The target is a bacterial mRNA interferase, an enzyme that cleaves messenger RNA. The site bound here is a patch of strands with adjoining loops and a piece of helix, and the binder is a 124-residue nanobody.

Target sequence: MPKATRGEIWAVEFDPAVGAEIRKVRPAVVMNARNVGRLPLCIVVPLTDWKPIFADCIWFTEIAPTLENGLTKLSGADAFQVKSFSENRLKQRLGRLADAEVTSIAAAIALCVGHR

Starting nanobody: DVQLVESGGGLVQPGGSLRLSCAASGRTSSIDIMGWFRQAPGKEREFIGAINGAKGMIYYAVSEKGRFTISRDNSKNTLYLQMNSLRPEDTAVYYCAASRPTMSARSELFYDYWGQGTLVTVSS

Modelled complex:
Amino acid sequence: MPKATRGEIWAVEFDPAVGAEIRKVRPAVVMNARNVGRLPLCIVVPLTDWKPIFADCIWFTEIAPTLENGLTKLSGADAFQVKSFSENRLKQRLGRLADAEVTSIAAAIALCVGHR
Amino acid sequence: DVQLVESGGGLVQPGGSLRLSCAASGRTSSIDIMGWFRQAPGKEREFIGAINGAKGMIYYAVSEKGRFTISRDNSKNTLYLQMNSLRPEDTAVYYCAASRPTMSARSELFYDYWGQGTLVTVSS
């Protein structure tokens, strides 16, 4: 089983999904805090194509493509779609985000859950 | 639609070099990224590298040690893989892949079009 660490981007299978949940295989960033939880679960935030309207959405973080993150187009990390589910959904490692971007996504998750 | 044809595979001695080509035809204006993968007998297909035509970024597998060079001739819609210092463990079927604009270069899961592959054998 691959062992994903915070800040890594993986190809993640989001299906089966219900309703407005994100679907299909998508890039997603692993957000697991160190030493939190003992079950084989991952907390992830999916990435989607960036759209200009997302600049008005405080739960989105803009992610530019870099060689390190392996992305090929401007992307948005959608913290409102944060998931906690089986690490078996993580298929292939794609790259890694910069620490500043991971911090911004964590702040967006905190916003989504009403912390602050 | 898009068709990809690899060529240049064959038998080569350890330490040798080989240049693979991949010609794209059909609706090639829709292609954004082209890349190389390989599959050794009994192993999963692995990413080698890719080039993004729109931005010119070149992505290599994290494990790549500089023996392989990817280039692309946009006027001929042709992708190249120059392989140097070949070793027996480089023996594999080499696949060309391409995609419309997608989110990542490094996983076969994001590529729409695939060639049939060309065999490279590195043996004495």
């Amino acid at each position: 089983m691959p062992k994903a660490t915070r800040g890594e981007i993986w190809a993640v299978e989001f299906d089966p999904a219900v309703g407005a949940e994100i679907r299909k295989v998508r890039p997603a960033v692993v957000m697991n805090a160190r030493n939190v939880g003992r079950l084989p679960l991952c907390i992830v935030v999916p990435l989607t194509d960036w759209k200009p309207i997302f600049a008005d959405c405080i739960w989105f973080t803009e992610i530019a493509p870099t060689l390190e993150n392996g992305l090929t187009k401007l992307s948005g990390a959608d913290a409102f779609q944060v998931k906690s589910f089986s690490e078996n959904r993580l298929k292939q490692r794609l790259g890694r985000l910069a620490d500043a971007e991971v911090t911004s996504i964590a702040a967006a998750i905190a916003l989504c859950v009403g912390h602050r | 639609d898009v068709q990809l044809v690899e060529s240049g595979g064959g038998l080569v001695q350890p330490g040798g070099s080989l240049r693979l080509s991949c010609a794209a035809s059909g609706r090639t204006s829709s292609i954004d990224i082209m890349g190389w993968f390989r599959q050794a007998p009994g192993k999963e297909r692995e990413f080698i590298g890719a080039i993004n035509g729109a931005k010119g970024m070149i992505y290599y597998a994290v494990s790549e040690k500089g023996r392989f060079t990817i280039s692309r001739d946009n006027s001929k819609n042709t992708l190249y893989l120059q392989m140097n210092s070949l070793r027996p463990e480089d023996t594999a079927v080499y696949y060309c892949a391409a995609s419309r604009p997608t989110m990542s270069a490094r996983s076969e899961l994001f590529y729409d079009y695939w060639g049939q592959g060309t065999l490279v054998t590195v043996s004495s």

Numbering runs sequentially along each chain, with no antibody scheme. All structures and outcomes below are computed by a structural model, so they are plausible but untested by experiment.

At the start, binder CDR3 lies across the target's strands and hydrogen bonds to its loop at G70 and T72, while CDR2 reaches target L67 on the helix. Each variant is compared with its parent, the best design so far.

## Variant 1: N52D, R106E, F110L

N52D in CDR2, with R106E and F110L in CDR3, sends computed binding sharply down. In the parent, R106 hydrogen bonds to the backbone of target L67 and L94, and F110 covers target A11, R26, P27 and L94. The variant cannot be placed reliably, and no single mutation can be blamed.

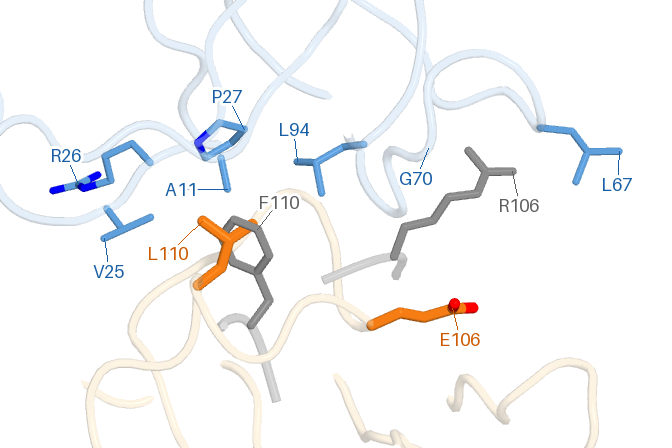
F110L and R106E, with old side chains gray, new ones orange, and target residues including P27, L67 and L94 blue. In every panel, a dashed line is a polar contact in that particular model; the text counts only contacts that most of the models share.

## Variant 2: M103L

M103L in CDR3 leaves computed binding about level, so methionine stays. Leucine keeps its predecessor's contacts with target P27, L47, T48 and K73 and adds D49, suggesting that either hydrophobic side chain fits this pocket.

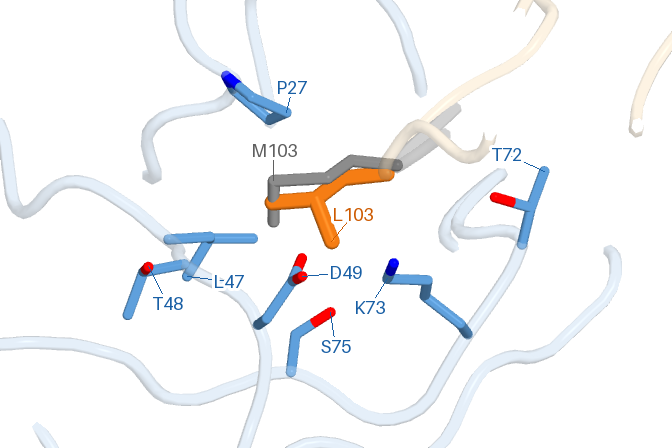
M103L among target P27, L47, D49 and K73.

## Variant 3: M57Q

With M57Q in CDR2, the score is essentially unchanged, as is the parent. Methionine touches target T66 and L67, while glutamine reaches only L67. This edge of the interface seems to contribute little.

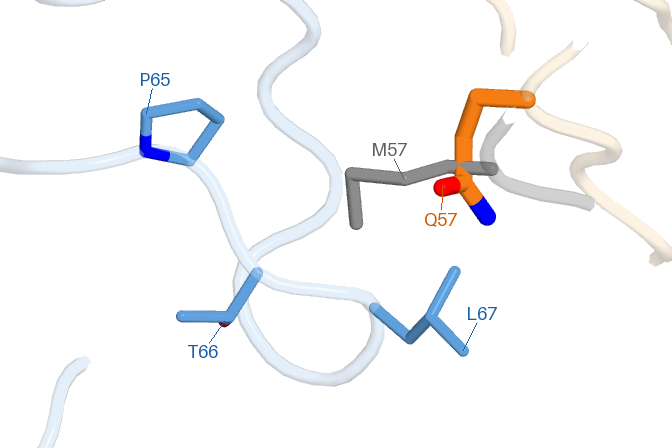
M57Q beside target P65, T66 and L67.

## Variant 4: M103T

M103T is far inferior by the score. No dependable bound arrangement emerges. Threonine is shorter and more polar than methionine or leucine, and probably cannot fill the space against target P27 and L47.

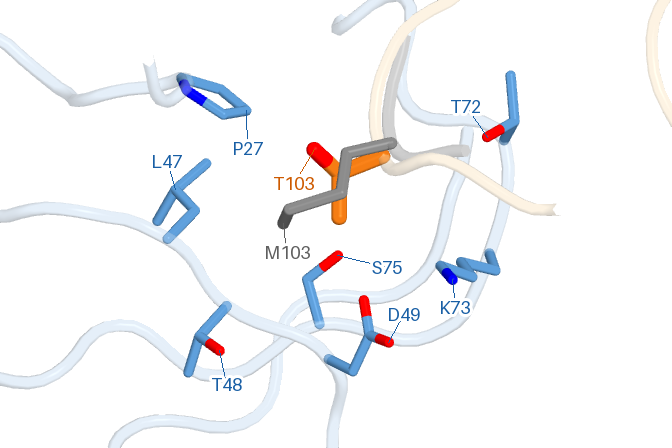
M103T with target P27, L47, T48 and K73.

## Variant 5: A105H, S107V, F110M

Combining A105H, S107V and F110M in CDR3 lowers computed binding greatly. The parent's A105 bonds backbone to backbone with target G70, and its S107 hydrogen bonds to target Q92. Added bulk, a lost hydroxyl or a lost ring could each matter, but there is no trustworthy complex to inspect.

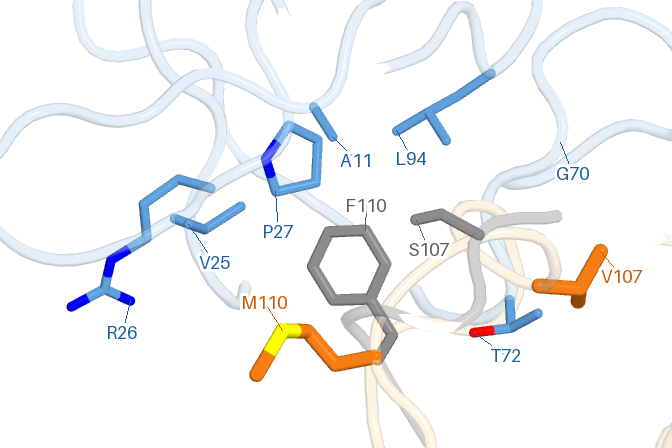
F110M and S107V laid onto the parent's pose, near target R26, P27 and L94.

## Variant 6: F110Q

F110Q alone takes computed binding far down. The model no longer settles on a placement. Phenylalanine lies against target A11, R26, P27 and L94, and a polar amide is likely a poor match for that largely nonpolar surface.

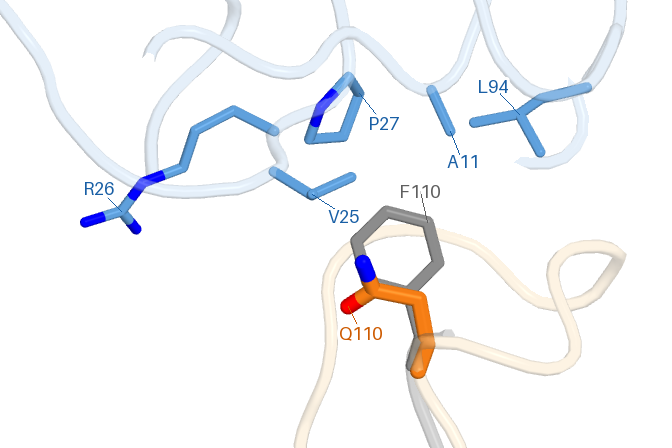
F110Q facing target A11, R26, P27 and L94.

## Variant 7: M57Y, I58V, S104L

M57Y and I58V in CDR2, plus S104L in CDR3, prove much inferior by the score. The parent's I58 only grazes target L67, whereas S104 hydrogen bonds to the target's G70 backbone. Leucine's side chain cannot make that bond, though three mutations and an uncertain complex leave the cause open.

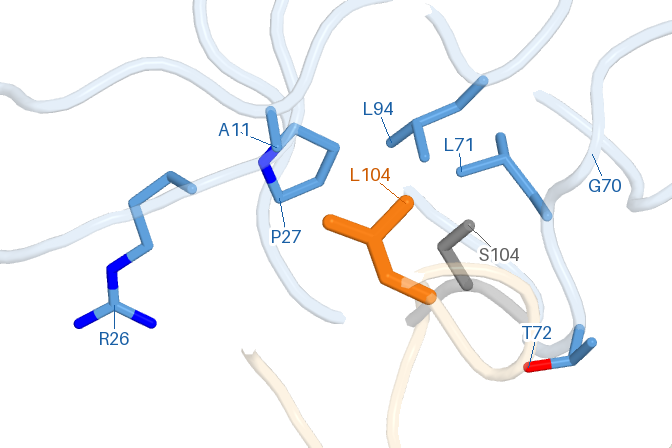
S104L near target G70, T72 and L94.

## Variant 8: R106Y

Computed binding goes up with R106Y, and this variant becomes the parent. Arginine reaches the backbone of target L67 and L94, while tyrosine instead rests on target G70 and T72. Binder A105 gains packing and a backbone hydrogen bond with T72, and binder F110 adds target V25. A closer fit to the loop apparently outweighs the loss of CDR2 contacts with target T66 and L67.

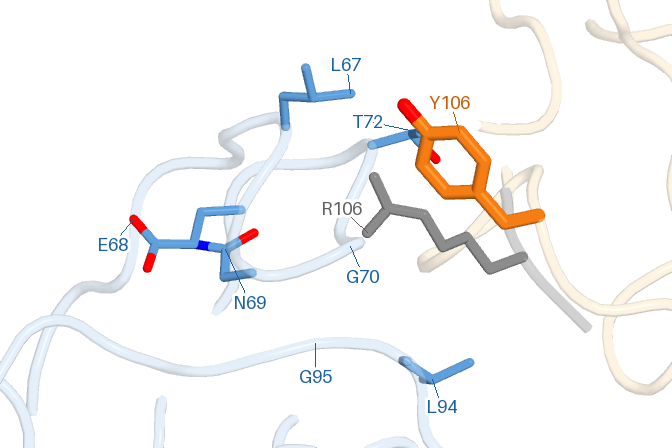
R106Y with target L67, G70, T72 and L94.

## Variant 9: M103L

Repeated on the new parent, M103L scores about the same and is not kept. Leucine adds packing against target D49 and K73 and a backbone bond to K73, while binder T102 loses its backbone bond to target T72. More contacts need not raise predicted affinity.

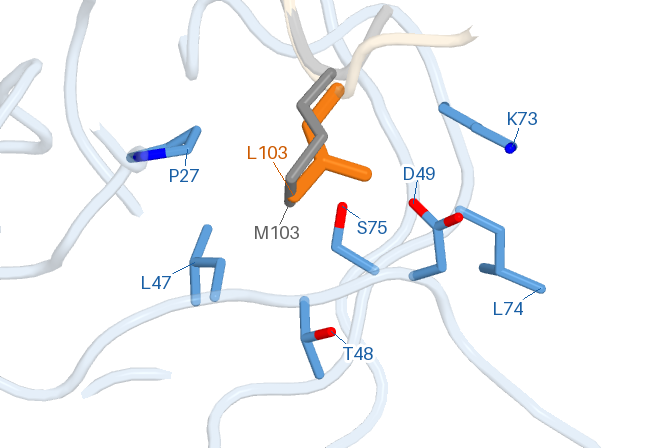
M103L beside target L47, D49, K73 and S75.

## Variant 10: S104G

Computed binding falls steeply with S104G. No convincing complex forms in the model. Glycine removes the hydroxyl that bonds to the target's G70 backbone and makes the chain more flexible, either of which could unsettle CDR3.

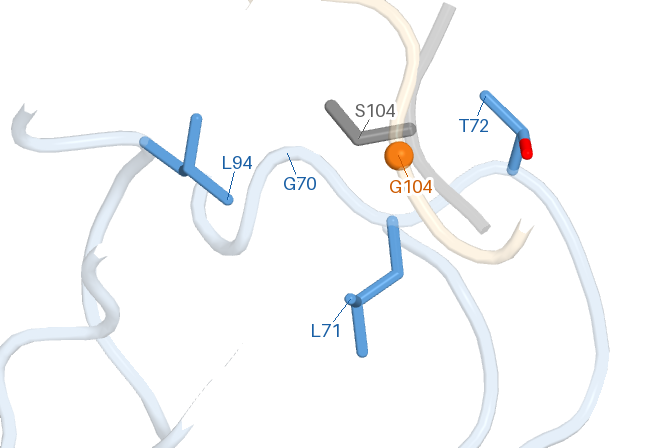
S104G next to target G70, L71 and T72.

## Variant 11: Y59N, Y106S, S107Y

Y59N in CDR2, with Y106S and S107Y, is greatly inferior by the score. These mutations remove two rings that lean on target T72 and replace the serine bonded to target Q92. The binder's placement becomes uncertain, and their effects cannot be separated.

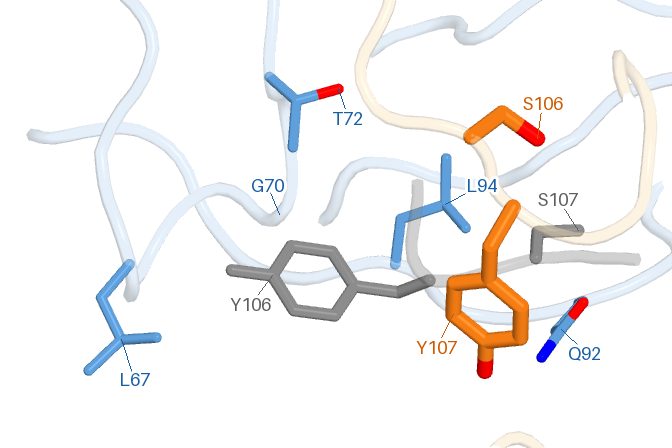
Y106S and S107Y laid onto the parent's pose, with target G70, T72 and Q92.

## Variant 12: T102V

T102V in CDR3 is superior by the score and is carried forward. Valine swaps a hydroxyl for a methyl while keeping the branched shape. Both residues bond to target T72 through their backbone, so the contacts do not explain the gain.

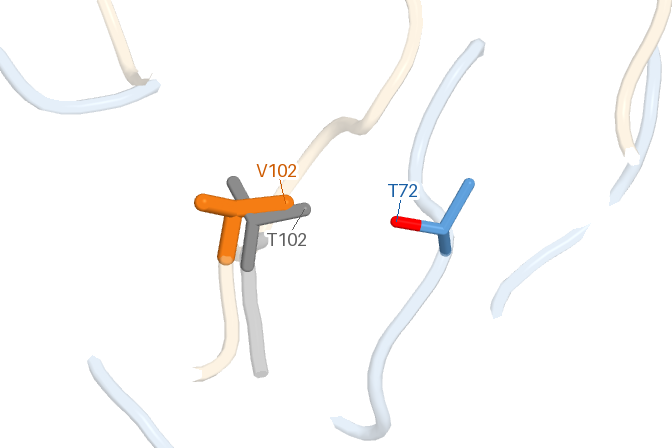
T102V beside target T72.

## Variant 13: G53L, M103L, E108N

Together, G53L in CDR2 and M103L and E108N in CDR3 raise computed binding, and all three enter the parent. Position 53 makes no consistent target contact, and 108 only brushes target Q92, before and after. L103 extends its packing to target D49, K73 and S75 and adds a backbone bond to K73. That is the visible change, but M103L alone is neutral in earlier parents, so the credit belongs to the combination.

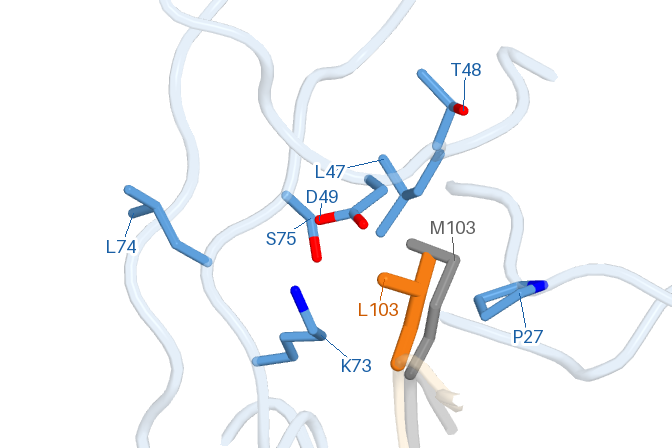
M103L among target P27, D49, K73 and S75.

## Variant 14: N108S

N108S makes no appreciable difference to computed binding, and asparagine stays. Serine gives up a glancing contact with target Q92, which appears dispensable.

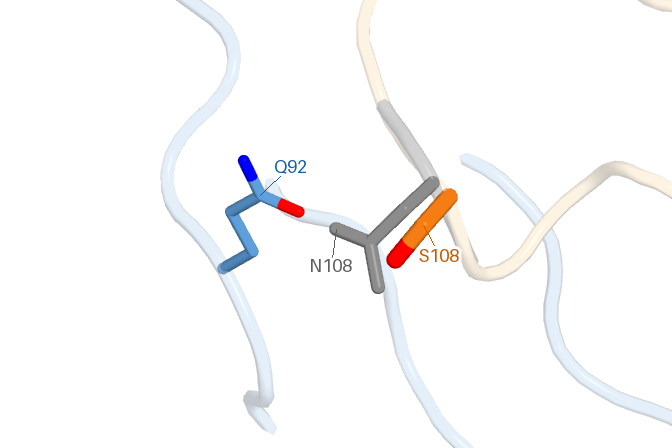
N108S near target Q92.

## Variant 15: S104M, A105E, F110P

With S104M, A105E and F110P, computed binding goes down heavily. The model finds no reliable fit. The hydroxyl bonded to target G70 disappears, a charge arrives beside target T72, and proline replaces the ring over the strands. Any of these might be responsible.

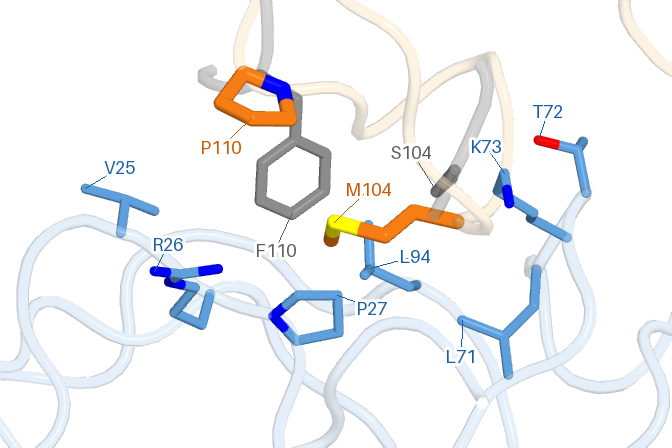
F110P and S104M laid onto the parent's pose, near target P27, T72 and L94.

## Variant 16: V102I, L103I, F110I

V102I, L103I and F110I give a far inferior design by the score. Position 102 remains marginal, and I103 keeps most pocket contacts but loses target S75 and the backbone bond to K73. Where F110 spans target A11, V25, R26, P27 and L94, I110 touches only P27. That shrinkage is a likely contributor, though it is not tested alone.

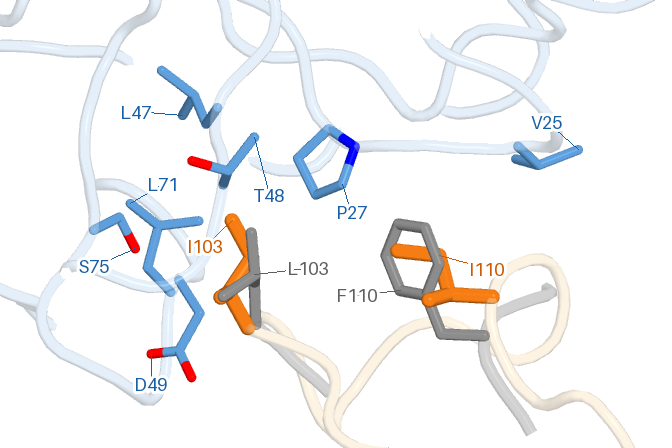
L103I and F110I with target V25, P27, L47 and D49.

## Variant 17: Y59R, S107T, F110L

A large drop in computed binding follows Y59R, S107T and F110L. R59 still meets target T72, and T107 still bonds to target Q92. L110 retains target V25 and P27 but loses A11, R26 and L94, which again hints that the aromatic ring matters.

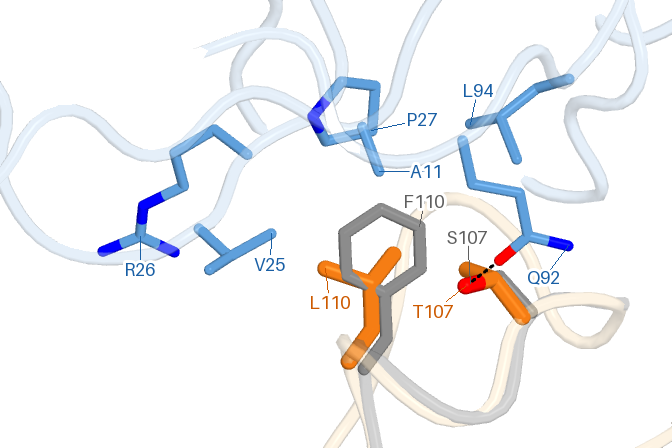
F110L and S107T with target V25, P27, Q92 and L94.

## Variant 18: L103D

L103D drives computed binding far down. The binder shifts, and aspartate forms a salt bridge with target K73 but loses packing on L47, T48 and S75. It also sits near the like-charged target D49. Repulsion and lost hydrophobic contact probably cost more than the salt bridge returns.

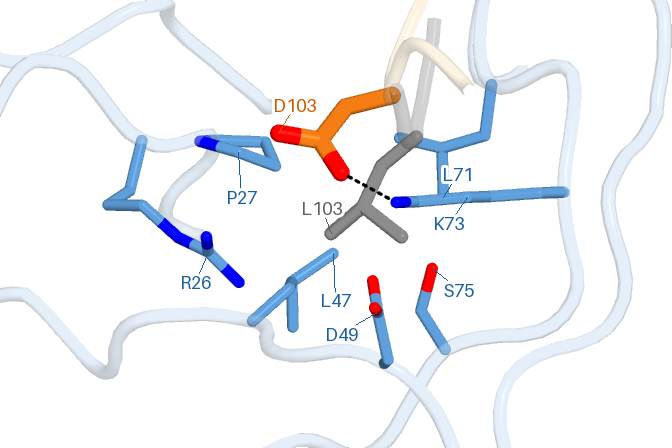
L103D near target P27, L47, D49 and K73.

## The resulting design

Variant 13 is the best overall, with computed binding far above that of the start and a confidently predicted interface. It carries G53L, T102V, M103L, R106Y and E108N.

Final nanobody: DVQLVESGGGLVQPGGSLRLSCAASGRTSSIDIMGWFRQAPGKEREFIGAINLAKGMIYYAVSEKGRFTISRDNSKNTLYLQMNSLRPEDTAVYYCAASRPVLSAYSNLFYDYWGQGTLVTVSS

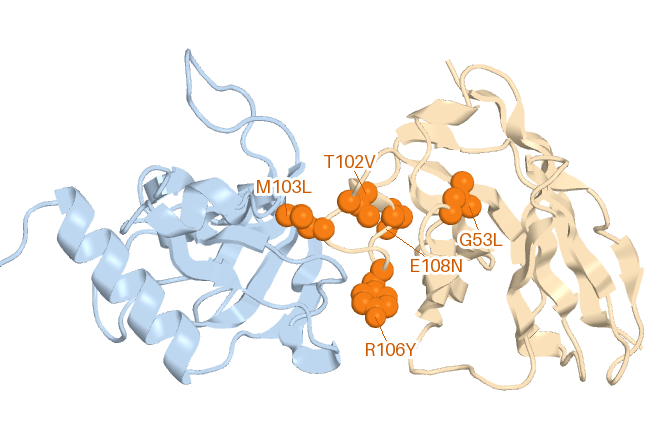
The final complex, with the target pale blue, the binder pale orange, and side chains that differ from the start as orange spheres.

## What this target wants

The predictions favor an interface carried by CDR3, with two hydrophobic anchors. Binder position 103 takes leucine or methionine against target P27, L47 and T48, and position 110 takes phenylalanine across target A11, V25, R26, P27 and L94. Between them, serine 104 and tyrosine 106 hold the target loop at G70 and T72, supported by backbone hydrogen bonds. Valine is preferred to threonine at 102. Serine 107 bonds to target Q92, although its importance is never tested alone.

Binder positions 57 and 108 tolerate the single polar substitutions tried. The changes the predictions disfavor are a short polar or acidic residue at 103, glycine at 104, and replacement of the ring at 110, since every variant lacking that phenylalanine has much lower computed binding.